# Fitting a minibinder to a DUF5071 protein

How can a pair of short helices grip a surface that is oily in some places and charged in others? This site on a DUF5071 domain-containing protein from Burkholderiales mixes aromatic rings, basic side chains and loops with exposed backbone. A binder must cover nonpolar surface without stranding polar groups. Every structure and binding outcome here is computed, not measured.

Target sequence: MTPLLPKNSNDVAAAQHLVELGYPAVEPVLKSLFQWLETSGSPVEMVMRRFFAELGAPALDLVRDALTVKIKPVRKHALLRFVLPFWPRSLIAELEQELMALVHGTDVYGLDIHALSLLMRNQVGHAGELESWYRFKTQRLEEHLEALRAIPSSA

Starting binder: SKVLTPEQFAEIQLKHVNEEIADLQAMLDDDDVDDDDAAEIKIELALAFAQKMQIEQELHILRQQQ

Co-folded model of the target and the binder:
Amino acid sequence: MTPLLPKNSNDVAAAQHLVELGYPAVEPVLKSLFQWLETSGSPVEMVMRRFFAELGAPALDLVRDALTVKIKPVRKHALLRFVLPFWPRSLIAELEQELMALVHGTDVYGLDIHALSLLMRNQVGHAGELESWYRFKTQRLEEHLEALRAIPSSA
Amino acid sequence: SKVLTPEQFAEIQLKHVNEEIADLQAMLDDDDVDDDDAAEIKIELALAFAQKMQIEQELHILRQQQ
Repeated sequence: MTPLLPKNSNDVAAAQHLVELGYPAVEPVLKSLFQWLETSGSPVEMVMRRFFAELGAPALDLVRDALTVKIKPVRKHALLRFVLPFWPRSLIAELEQELMALVHGTDVYGLDIHALSLLMRNQVGHAGELESWYRFKTQRLEEHLEALRAIPSSA
Repeated sequence: SKVLTPEQFAEIQLKHVNEEIADLQAMLDDDDVDDDDAAEIKIELALAFAQKMQIEQELHILRQQQ
């Protein structure tokens, strides 16, 4: 029995049924389920976040590709915050190159900070280099905080 | 062990954004891109150019301080 894909981002019943079937039964539709992670925290996305957080290795190539493409920052954000923190170190290590590329970016979406957190918490990559990026990004944020504090109070 | 200066960090960020712009431009030139993806690519490209300008301004300031 192959259940239908969710009809829209609110079709939680279809999404939950596919999660209950689980992997490997859902392998033929795994890529389709993964695409729901770009729906800005929709009800279906919330189900898929948990599913992929628990899935791990079967989703590795999908995650690697999603972190590499230059669009879909909402999906990258969801992966970095709600999926990858639950993956074991061995899988995070498989993503070191992709996560470091995000660390080299700016903080427009905060993706660099979340990627850095994953690397440091899992002790993946060169510790000295990660510490240097951590200090640099911390200093940038402190400069922004200082700029806010310099605004004359109107109260 | 690796300690970078603010200029070196900005140079790394500049290299990253230039690669991002090149990749986004190549994606936009692909005949197979659909309209929704093309619109998203254009938004990301505009953001990447804004980031590049900001990094270049930062580098200019840092190099003037030397």

The starting design is the initial running best, though it has no reliable predicted pose. Each design mutates the running best and is compared with it. Residues numbered up to 66 are the binder's; higher numbers are the target's.

## V3K/Q51G

Q: What does V3K, in the opening loop, do alongside Q51G in helix 2?

A: Predicted affinity is essentially unchanged. Neither version settles into a trustworthy pose, so there are no contacts to interpret. The starting design stays.

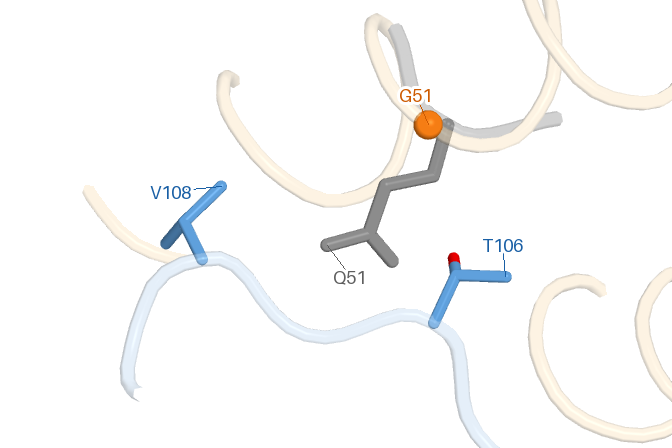
Q51G near target Thr106 and Val108, with the old side chain gray, the new orange and target residues blue. Here and below, any dashes link polar atoms that lie close in one sampled model; the text follows the consensus of the predictions, so the two can differ.

## F9K/D23A

Q: How does helix 1 respond to F9K/D23A?

A: Predicted affinity increases, and this becomes the running best. A pose emerges: Lys9 hydrogen-bonds to target Ser132 and lies against Trp133 and Phe136, while Ala23 meets Lys70. Lysine's hydrocarbon stem and polar tip plausibly suit that mixed patch, though either mutation could be responsible.

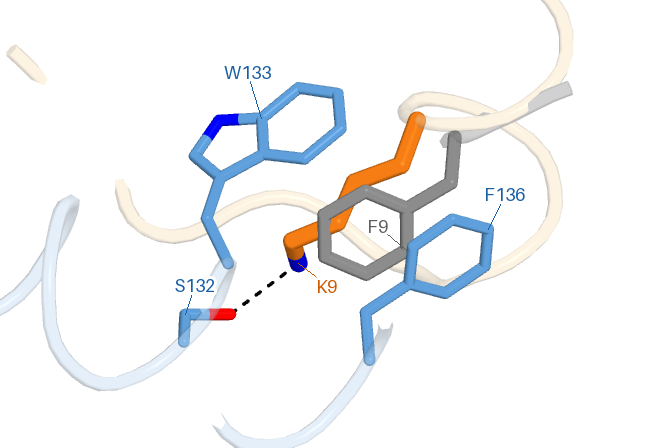
F9K with target Ser132, Trp133 and Phe136.

## L47I/E58Q

Q: What comes of L47I/E58Q in helix 2?

A: Predicted affinity holds steady, so neither is kept. Ile47 covers target Val108 and Tyr109 as leucine did. Gln58 gives up the salt bridge to Arg140 and only grazes Phe136, suggesting that this charge pair is dispensable.

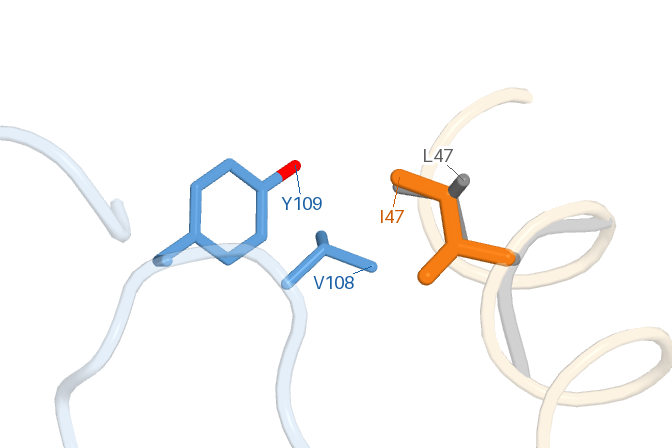
L47I with target Val108 and Tyr109.

## Q13T/E40L

Q: What if Q13T in helix 1 joins E40L in helix 2?

A: Predicted affinity decreases, and the pose becomes uncertain. Gln13 had rested on target Trp133 and Phe136 and hydrogen-bonded to Arg140. Glu40 had engaged both the charge and backbone of Lys72. Threonine may be too short, and leucine can make neither polar interaction.

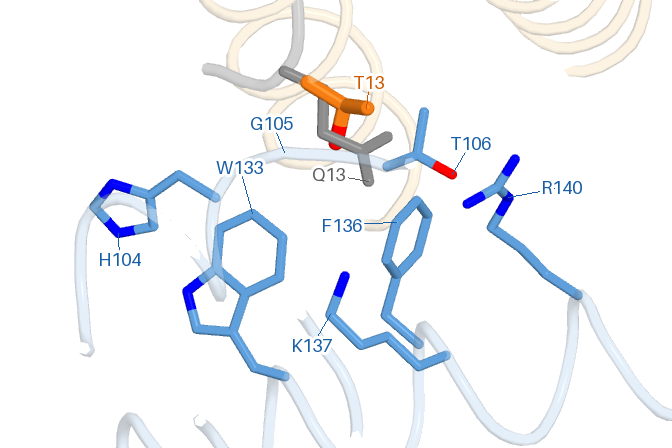
Q13T amid target residues including Trp133, Phe136 and Arg140.

## E20A/Q51N

Q: Does shortening a side chain on each helix, with E20A/Q51N, matter?

A: Predicted affinity hardly moves, and the running best stands. Ala20 skims target Lys70, as glutamate did. Asn51 adds a hydrogen bond to the Thr106 backbone, while Met27 loses touch with Lys70.

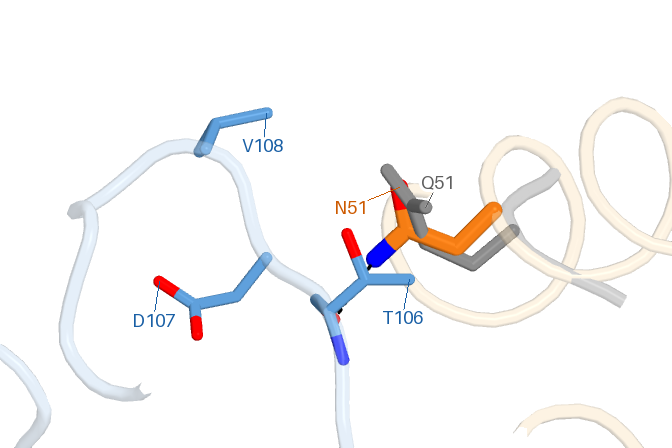
Q51N with target Thr106, Asp107 and Val108.

## K9W/Q13L

Q: How do the more hydrophobic residues of K9W/Q13L fare?

A: Predicted affinity decreases sharply, with no dependable pose left. The side chains that hydrogen-bonded to target Ser132 and Arg140 are both gone, and tryptophan may crowd the aromatic patch. Matching rings with oily residues appears insufficient.

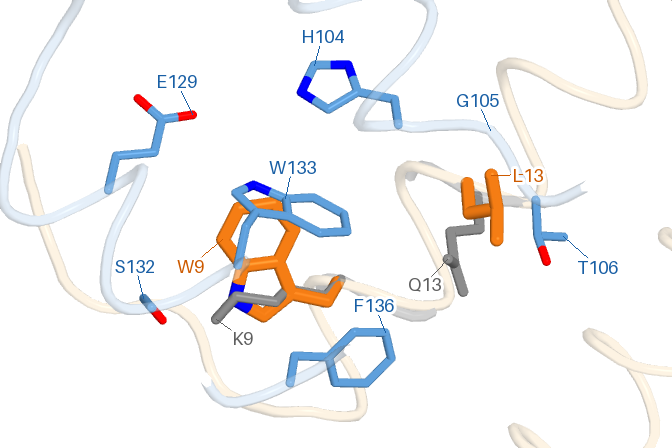
K9W/Q13L laid onto the earlier design's pose, near target Ser132, Trp133 and Phe136.

## I41Y/E44L

Q: What happens with I41Y/E44L on helix 2?

A: Predicted affinity decreases, and the binder's placement is no longer clear. Ile41 only brushed target Ile71, but Glu44 sat against Pro73 and hydrogen-bonded to Tyr109. Leucine cannot make that bond, although the bulk of Tyr41 could also contribute.

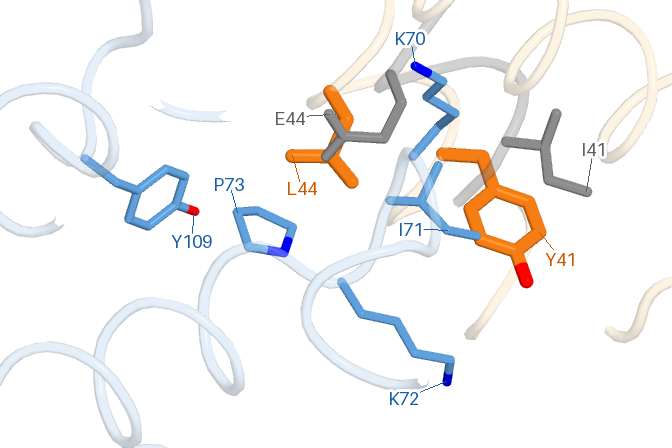
I41Y/E44L with target Ile71, Pro73 and Tyr109.

## Q13V/E44Y

Q: And Q13V paired with E44Y?

A: Predicted affinity decreases, again without a reliable pose. Valine cannot reproduce Gln13's hydrogen bond to target Arg140, and tyrosine may fit poorly where Glu44 met Tyr109. Their separate effects are unknown.

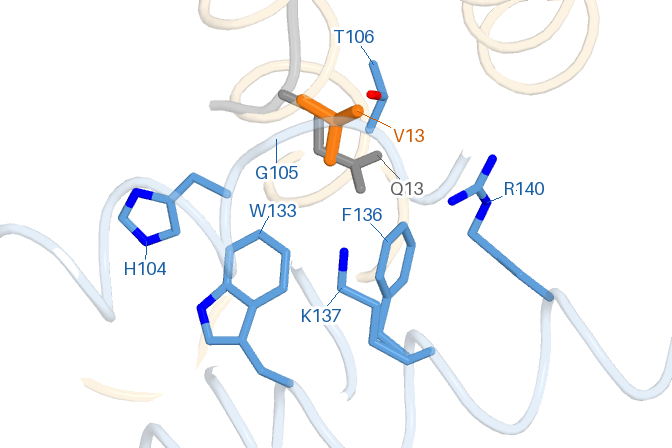
Q13V near target Trp133, Phe136 and Arg140.

## L4V/E20Q

Q: What follows from the conservative pair L4V/E20Q?

A: Predicted affinity stays level, and both are left behind. Loop residue 4 and helix residue 20 remain at the fringes of target Ser132 and Lys70, respectively. Gln51 picks up Val108, to no evident benefit.

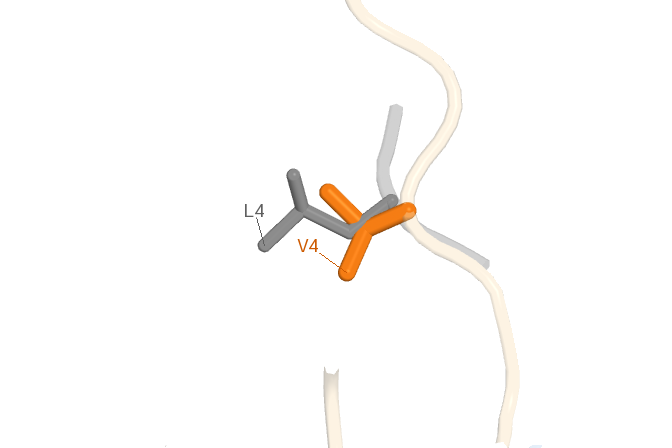
L4V, with no target residue close enough to draw.

## A10N/I41A

Q: What does A10N in helix 1 do together with I41A?

A: Predicted affinity increases, and both carry forward. Alanine scarcely reached target Phe136; Asn10 sits against it and hydrogen-bonds to Arg140, which may explain the gain. Ala41 remains marginal to Ile71, which Asp37 now contacts. Glu58 leaves Arg140 and nears the like-charged Glu143.

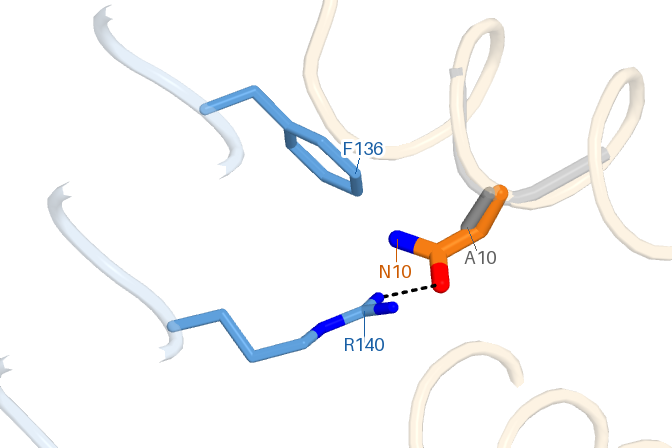
A10N with target Phe136 and Arg140.

## Q13M/H16N

Q: How does Q13M/H16N play out along helix 1?

A: Predicted affinity increases, giving a new running best. Met13 forfeits the Arg140 hydrogen bond but adds target His104 to Trp133 and Phe136. Its flexible, unbranched chain may fit where threonine, leucine and valine did not, though none was tried alone. Asn16 keeps histidine's contact with His104, but not those with Gly105 and the Ala101 backbone. Asn10's contacts lapse, as does Glu58's approach to Glu143.

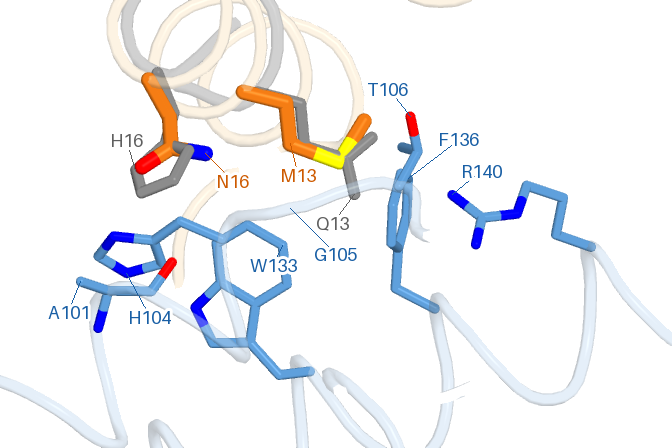
Q13M/H16N with target His104, Trp133, Phe136 and their neighbors.

## I12V/E20N

Q: What is the effect of trimming helix 1 with I12V/E20N?

A: Predicted affinity increases, so both join the running best. Val12 touches target His104 and Trp133 as isoleucine did. Asn20 adds a hydrogen bond to Lys70, which glutamate merely lay against. That bond is a plausible contributor, but the mutations arrive together.

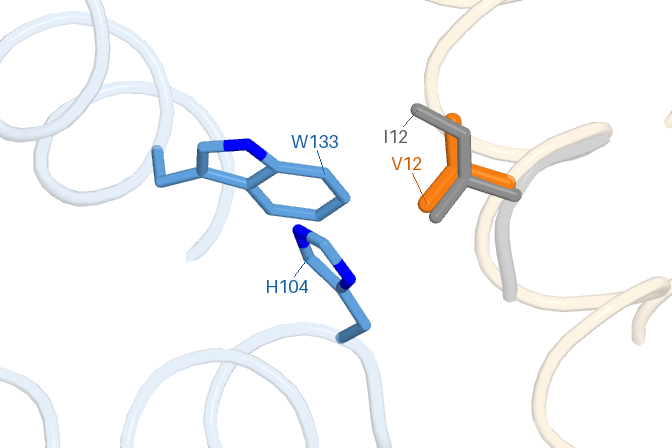
I12V with target His104 and Trp133.

## E40D/E58S

Q: Where does E40D/E58S leave the design?

A: Predicted affinity is about the same, and neither is adopted. Asp40 loses the hydrogen bond to target Lys72's backbone but keeps the salt bridge, hinting that charge matters more than reach. Position 58 has no lasting contact either way.

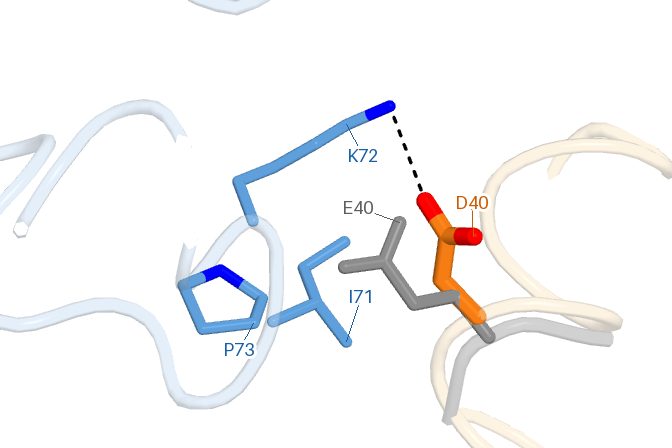
E40D with target Ile71, Lys72 and Pro73.

## V12I/L24Y

Q: What about enlarging two helix 1 residues with V12I/L24Y?

A: Predicted affinity decreases steeply. Ile12 keeps valine's partners, and Tyr24 adds a hydrogen bond to target Lys70's backbone. On helix 2, however, Glu44 loses Ile71, Leu47 trades Tyr109 for Val108, and Gln51 loses its bond to the Thr106 backbone. The added bulk may shift how the binder sits.

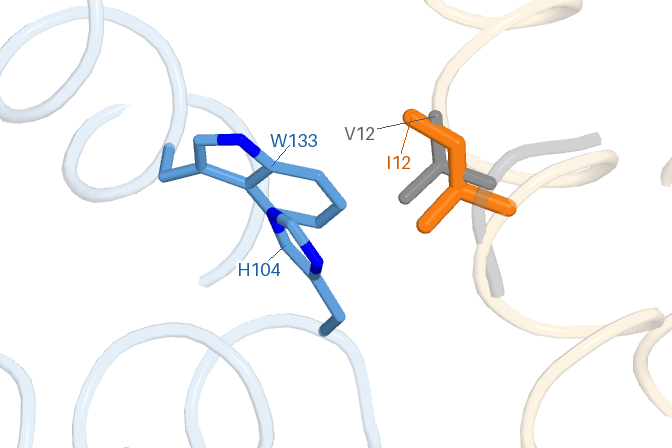
V12I with target His104 and Trp133.

## L24Y/Q51I

Q: How does L24Y behave alongside Q51I?

A: Predicted affinity shows no real change, and the running best remains. Tyr24 again bonds to target Lys70's backbone and also reaches Ile71. Ile51 exchanges the Thr106 hydrogen bond for contact with Asp107, while Asn16 loses a recovered bond to the Ala101 backbone. Gains and losses may cancel.

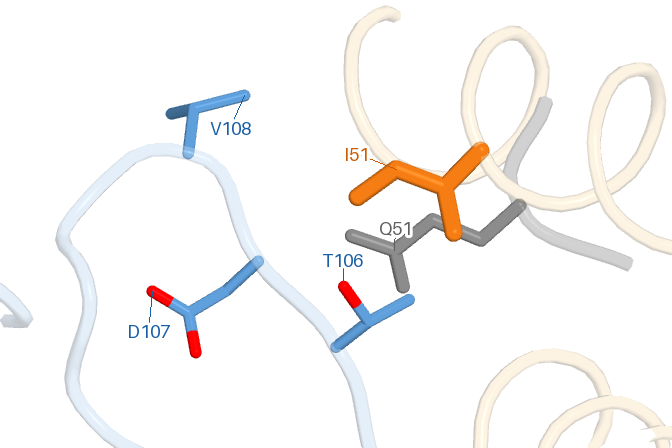
Q51I with target Thr106, Asp107 and Val108.

## V12I/Q51I

Q: And V12I alongside Q51I?

A: Predicted affinity is little altered, so neither is retained. Ile12 still meets target His104 and Trp133, and Ile51 rests on Thr106 without hydrogen-bonding. V12I and L24Y are thus each tolerated beside Q51I; the contacts do not fully explain their large joint penalty.

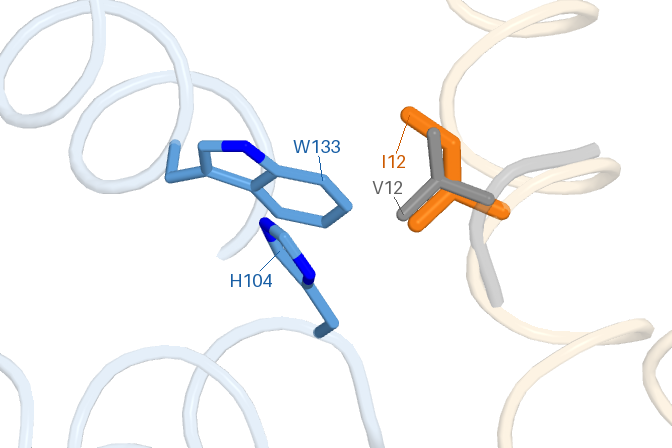
V12I beside target His104 and Trp133.

## N16S/E44R

Q: What results from N16S with the charge reversal E44R?

A: Predicted affinity decreases. Ser16 keeps target His104 but misses the Ala101 backbone. Arg44 still touches Ile71 and Pro73 but loses the Tyr109 hydrogen bond. The Glu40–Lys72 salt bridge and Leu47's contact with Tyr109 also vanish, perhaps because a positive charge unsettles this lysine-rich region.

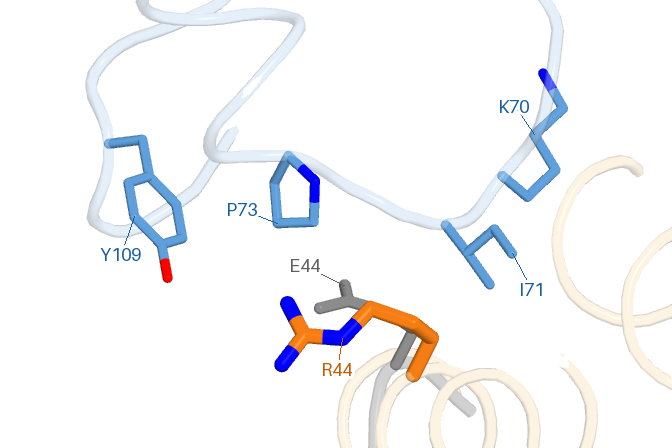
E44R with target Lys70, Ile71, Pro73 and Tyr109.

## What this target wants from a binder

The best design overall carries F9K/A10N/I12V/Q13M/H16N/E20N/D23A/I41A. Its predicted affinity is far above the start's, and its modelled interface is confident.

Final binder: SKVLTPEQKNEVMLKNVNENIAALQAMLDDDDVDDDDAAEAKIELALAFAQKMQIEQELHILRQQQ

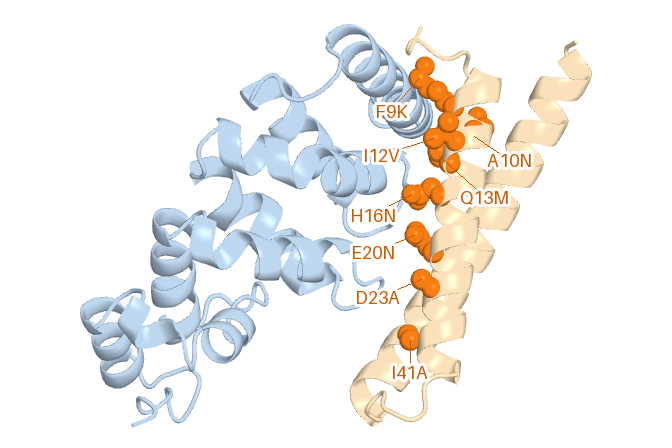
The final complex, with the target pale blue, the binder pale orange and side chains that differ from the start as orange spheres.

On helix 1, the predictions favor lysine at 9, bonding to target Ser132 while covering Trp133 and Phe136. A compact hydrophobe at 12 and flexible methionine at 13 meet His104 and Trp133. Asparagines at 16 and 20 hydrogen-bond to the Ala101 backbone and Lys70, while nonpolar residues at 23, 24 and 27 cover Lys70 and Ile71.

On helix 2, they favor acidic residues at 37 and 40 facing Lys72, glutamate at 44 bonding to Tyr109, and an aliphatic residue at 47. Positions 51 and 58 appear tolerant.

The predictions argue against tryptophan at 9, branched residues at 13, leucine at 40, replacing Glu44 with leucine, tyrosine or arginine, and combining Ile12 with Tyr24. These warnings all come from paired mutations, so no single substitution can take the blame.